The starting design was an 89-residue helical minibinder against the transcription factor Pcc1 from Ascodesmis nigricans.

Target sequence: MSAFPHALTVNIPLPSPRLASILSESLAVDEELSPHVHRTFETDDSTLVVRYSATTARMLRVSTNGVFESIKTLLETFQELDVDVLEKDHDA

Starting binder sequence: EEEEEESEEEEEEERRVIVMFLRMILRAKRGILSQPNGTPEEMEQFMRQFEARLAKEFEKAKSPFARRVVRVVLRVVRRLFREVLRRAQ

Binder helix 1 lay across a largely nonpolar patch formed by target residues Ile22, Leu27, Leu74 and Thr77. Helix 3 ran alongside, touching the target's Leu81 and pairing arginines with its Glu80 and Asp84. All structures and binding outcomes described here were computed, and none was measured. Each round mutated the baseline, the best design up to that point, and was compared with it.

Round 1 combined V19A and R87Q. Binder Val19 had rested against target Ile22 and Glu25, while Arg87 had no steady contact. Computed binding fell sharply, and no reliable bound arrangement emerged. Alanine may have been too small to cover Ile22, though the effects of the two mutations could not be separated.

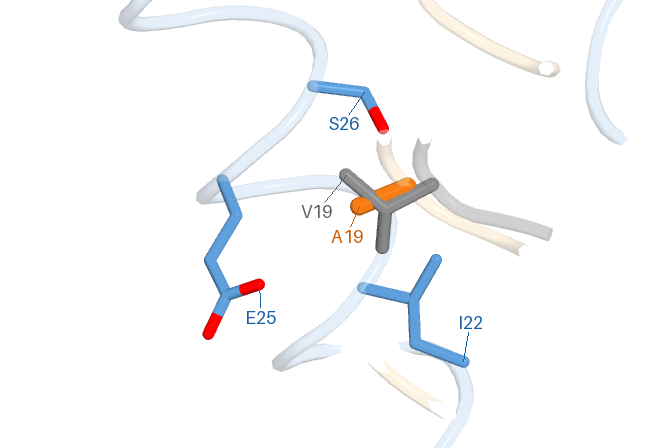
V19A beside target Ile22, Glu25 and Ser26, with the old side chain in gray, the new one in orange and target residues in blue. Dashes in these pictures mark polar contacts in a single prediction; only those that persist from model to model count as bonds in the text.

Round 2 introduced E11D, I18R and L22R. Binder Glu11 had grazed target Arg18, Ile18 had touched Ile22 and Leu81, and Leu22 had sat against Ser26, Leu74 and Thr77. The set was expected to reduce affinity greatly, and the complex could not be modelled with confidence. Burying two charged arginines against a mostly nonpolar surface was the likely cost.

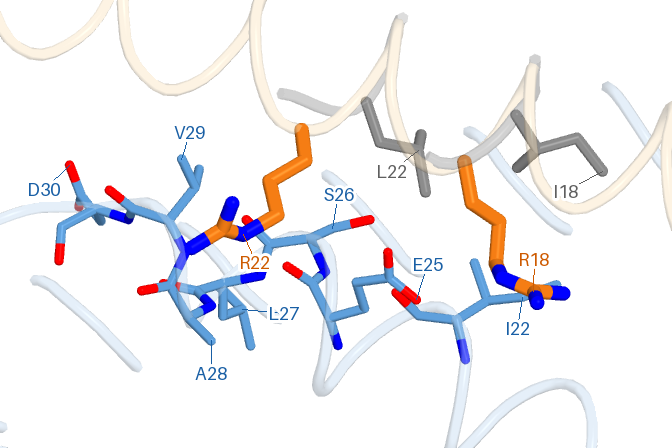
L22R and I18R, laid onto the earlier design's pose, near target Ile22, Ser26 and Leu27.

Round 3 tested L26E, F65V and V76A. Binder Leu26 had contacted target Leu27, Ser70 and Leu74, Phe65 had met Val85, and Val76 had met Thr77. Computed binding dropped steeply, leaving the binder's placement uncertain. A carboxylate between leucines is poorly solvated, and the two smaller side chains may have weakened helix 3's packing.

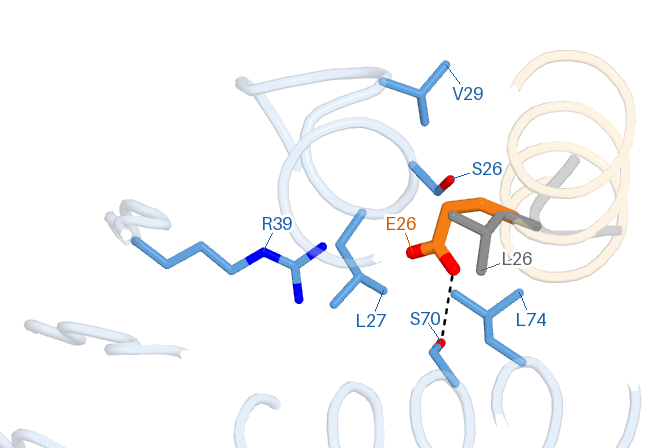
L26E among target Leu27, Ser70 and Leu74.

Round 4 paired R15I with L26F. Binder Arg15 had hydrogen-bonded to target Ser21, leaned on Ile22 and formed a salt bridge with Glu25, while Leu26 lay between Leu27 and Leu74. Predicted affinity was far lower, again without a dependable model. The ring may have been too bulky for position 26, although the change at 15 could have contributed.

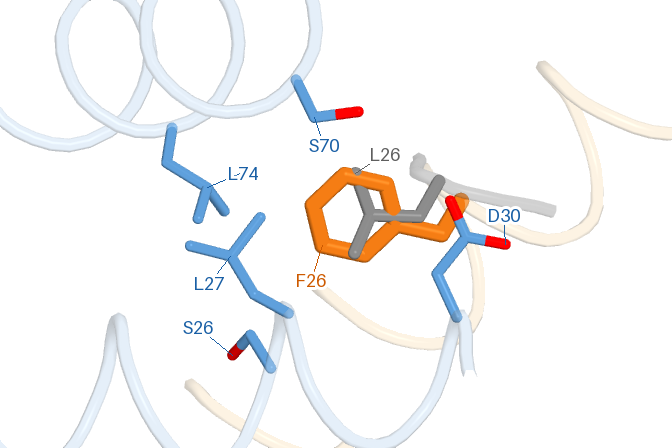
L26F near target Leu27, Ser70 and Leu74.

Round 5 made L22F and L80F. Binder Leu22 had touched target Ser26, Leu74 and Thr77, and Leu80 had no lasting contact. Computed binding went up, and this variant became the baseline. Phe22 kept the leucine's partners and also reached Ile22 and Phe78, suggesting that it filled a nonpolar pocket more completely. Phe80 made no steady contact, though an indirect role remained possible. Binder Lys29 also moved its hydrogen bond from target Ser70 to Thr73.

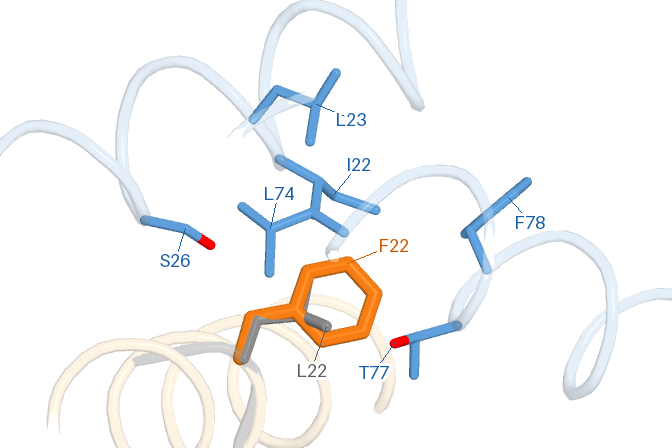
L22F surrounded by target Ile22, Leu74, Thr77 and Phe78.

Round 6 brought R15L, R68F and R79I. Binder Arg15 had engaged target Ser21, Ile22 and Glu25, Arg68 had brushed Asp84 and Val85, and Arg79 had paired with Glu80. These mutations were expected to reduce affinity severely. Leu15 touched target Arg18 and Ile22, and Phe68 found Leu81, but Ile79 lost hold of the target. The new nonpolar contacts apparently could not make up for removing positive charge beside an acidic surface.

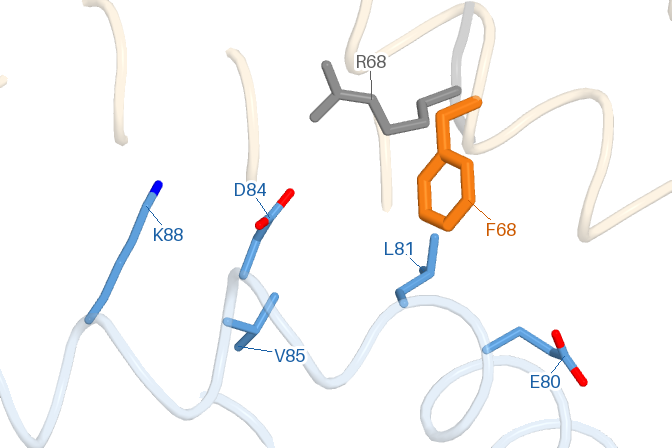
R68F near target Leu81, Asp84 and Val85.

Round 7 combined E11R, R15S and R30P. Binder Glu11 had a backbone hydrogen bond to target Arg18, Arg15 retained its contacts with Ser21, Ile22 and Glu25, and Arg30 only skimmed Asp30. Computed binding went down. Ser15 hydrogen-bonded to Arg18 and still touched Ile22. Arg11 kept the backbone bond but brought a like charge close to Arg18, and Pro30 made no steady contact. Charge repulsion and a proline-distorted helix were both plausible causes.

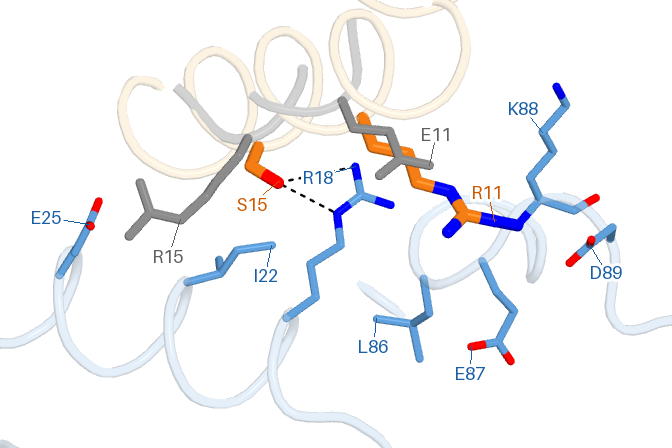
R15S and E11R near target Arg18, Ile22 and Glu25.

Round 8 tried R23H, V72M and R79H. Binder Arg23 had hydrogen-bonded to the backbone of target Glu25 while lying along Ser26 and Val29. Val72 had touched Glu80 and Leu81, and Arg79 had bridged to Glu80. Computed binding declined sharply. Met72 kept the same partners, but His23 touched only Val29 and Asp30, and His79 disengaged. Histidine, shorter and mostly neutral, probably could not replace either arginine.

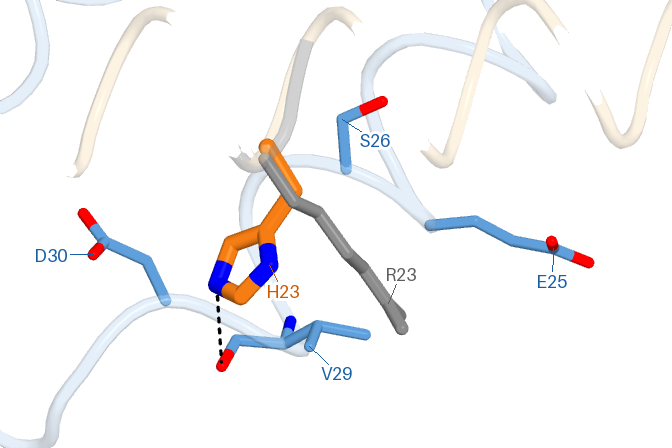
R23H beside target Glu25, Ser26, Val29 and Asp30.

In round 9 the mutations were E11L and F22Y. Binder Glu11 had bonded through its backbone to target Arg18, and Phe22 had occupied the pocket lined by Ile22, Leu74 and Phe78. The pair was expected to reduce affinity markedly. Leu11 preserved the backbone bond, and Tyr22 stayed in the pocket, hydrogen-bonding to the backbone of Leu74 and Phe78. The contacts did not explain the decline, though burying a hydroxyl can cost more than its bonds repay.

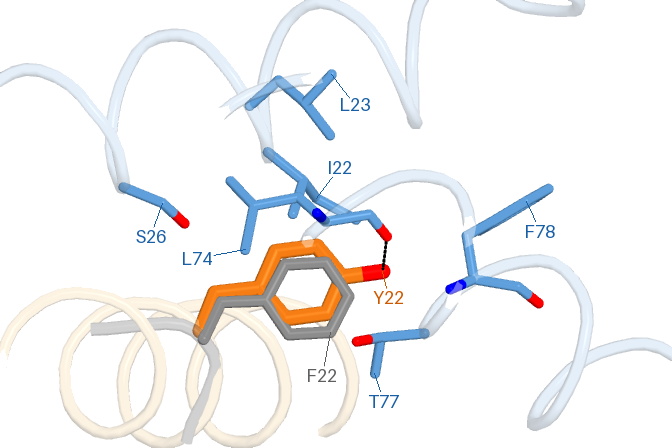
F22Y among target Ile22, Leu23, Leu74 and Phe78.

Round 10 made R75H and R79Y, replacing two binder arginines that both formed salt bridges with target Glu80. Computed binding went down a long way. Neither new residue held a steady contact, which suggested that Glu80 needed a long, positively charged partner.

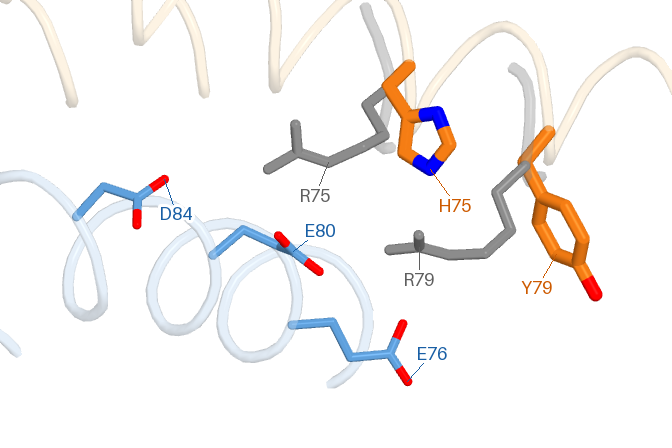
R75H and R79Y facing target Glu76, Glu80 and Asp84.

Round 11 paired R15W with R75N. Binder Arg15 had contacted target Ser21, Ile22 and Glu25, and Arg75 had paired with Glu80. The result was expected to reduce affinity. Trp15 lay against Ile22 and Glu25 without the polar bonds, while Asn75 did not engage the target. Losing a bridge to Glu80 may again have mattered, although tryptophan's share was unknown.

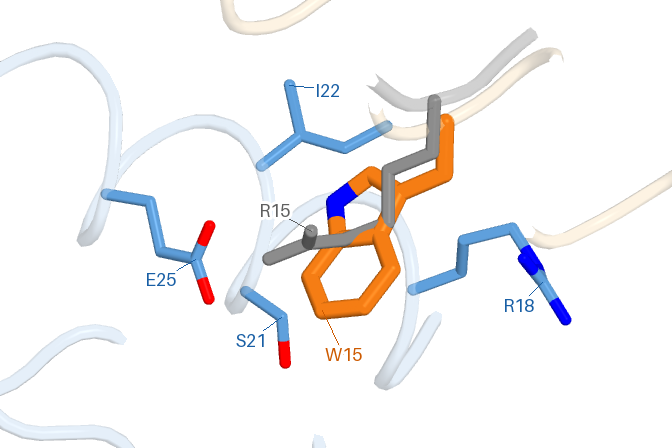
R15W beside target Ser21, Ile22 and Glu25.

Round 12 introduced E1S and E3D at the binder's N-terminus, where neither glutamate had a steady target contact. The pair was expected to enhance affinity and was carried into the baseline. The new residues also stayed clear of the target, so contacts offered no explanation. Serine and aspartate often stabilize the start of a helix, which might have helped.

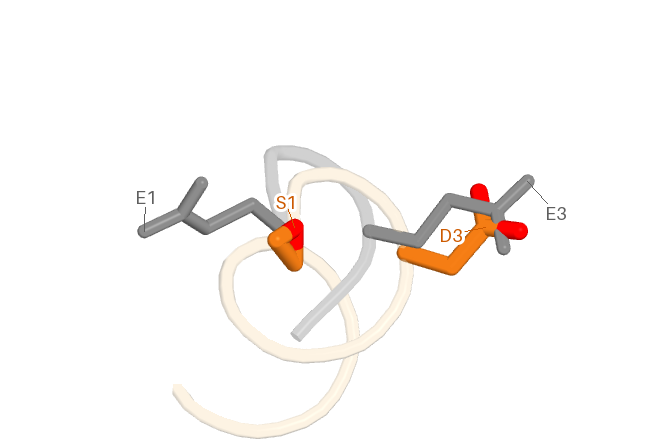
E1S and E3D, with no target residue close enough to be drawn.

Round 13 tested E11W, K29Q and V72D. Binder Glu11 had its backbone bond to target Arg18, Lys29 had hydrogen-bonded to Thr73 and the backbone of Glu69, and Val72 had rested on Glu80 and Leu81. Computed binding plunged, and no trustworthy arrangement was found. Aspartate beside both an acid and a leucine was a likely liability, but it was not tested alone.

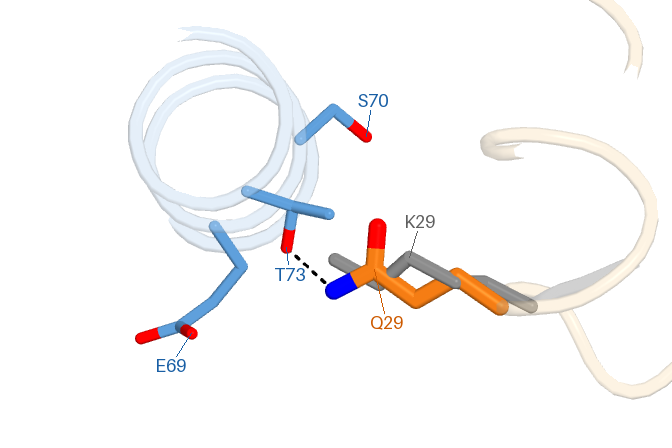
K29Q near target Glu69, Ser70 and Thr73.

Round 14 combined R15A and P40V. Binder Arg15 still engaged target Ser21, Ile22 and Glu25, while Pro40, in helix 2, had no steady contact. Computed binding was essentially unchanged, and the baseline stayed. Ala15 touched only Ile22, and Val40 remained off the interface. Unless valine compensated, Arg15's polar bonds contributed little, so earlier losses involving position 15 may have owed more to the accompanying mutations.

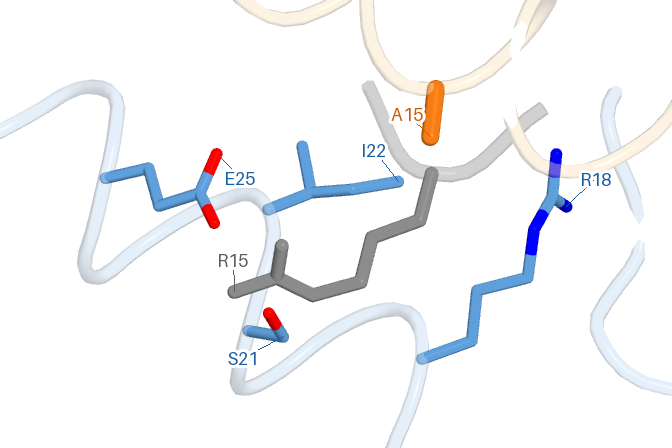
R15A near target Ser21, Ile22 and Glu25.

Round 15 made R23L and I25H. Binder Arg23 had bonded to the backbone of target Glu25 and touched Ser26 and Val29, and Ile25 had contacted Thr77. Together they were expected to reduce affinity substantially. Leu23 shifted to Val29 and Asp30, losing the backbone bond as His23 had. His25 touched Thr73 and hydrogen-bonded to Thr77, but binder Ile18 lost target Leu81 and Val76 lost Thr77. The missing bond and looser packing probably outweighed the gains.

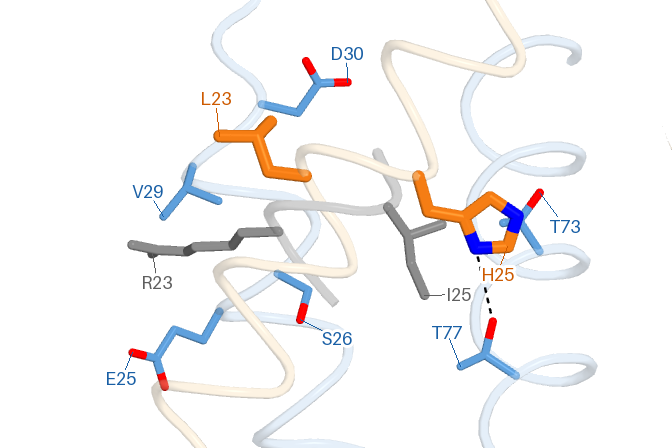
R23L and I25H near target Glu25, Val29, Thr73 and Thr77.

Round 16 introduced E2M, L26V and K29V. Binder Glu2 had no steady contact, Leu26 had touched target Leu27, Ser70 and Leu74, and Lys29 had hydrogen-bonded to Thr73 and the Glu69 backbone. Computed binding went up, and all three were kept. Met2 stayed off the interface, Val26 met Ser26, Leu27, Val29 and Leu74 on the target, and the binder's Val29 rested on Glu69, Ser70 and Thr73. Binder Ile25 gained Thr73 and Leu74, and Arg27 replaced Arg30 in pairing with target Asp30, although Ile18 and Phe22 each lost a partner. The compact valines may have let helix 1 settle more snugly.

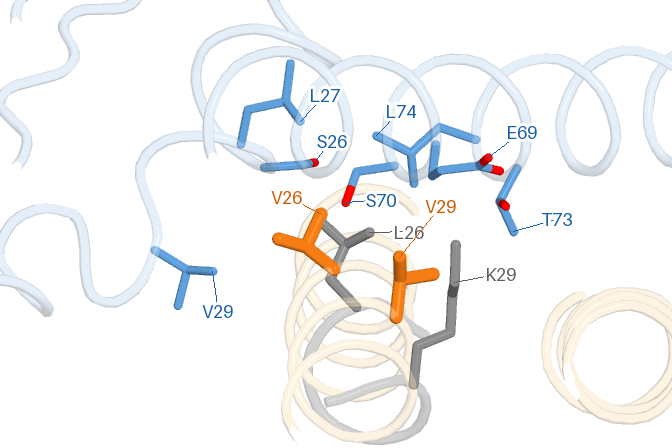
L26V and K29V against target Leu27, Glu69, Thr73 and Leu74.

That variant was the best overall, carrying E1S, E2M, E3D, L22F, L26V, K29V and L80F. Its interface was modelled confidently, and its predicted binding was far better than the starting design's.

Final binder sequence: SMDEEESEEEEEEERRVIVMFFRMIVRAVRGILSQPNGTPEEMEQFMRQFEARLAKEFEKAKSPFARRVVRVVLRVVRRFFREVLRRAQ

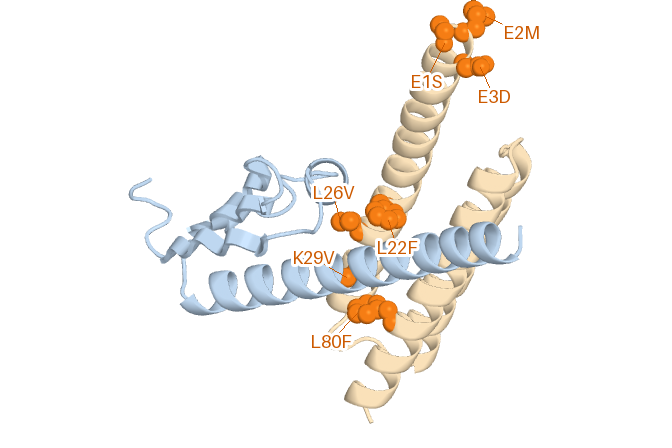
The whole final complex, with the target in pale blue, the binder in pale orange and side chains that differ from the start as orange spheres.

Against Pcc1, the predictions favored a nonpolar face on binder helix 1: phenylalanine at 22 in the pocket formed by target Ile22, Leu74 and Phe78, compact valines at 26 and 29, and aliphatic support at 18, 19 and 25. On helix 3, they favored keeping valines at 72 and 76 against target Thr77 and Leu81. Around this core, they favored arginine at 23 to reach the backbone of target Glu25, and arginines at 75 and 79 to pair with Glu80, while position 15 appeared to tolerate alanine. Since mutations always came in groups, these preferences remain inferences. The predictions argued against charge in the nonpolar core, a hydroxyl at 22, a bulky ring at 26, proline within helix 1 and neutral replacements for the arginines facing Glu80.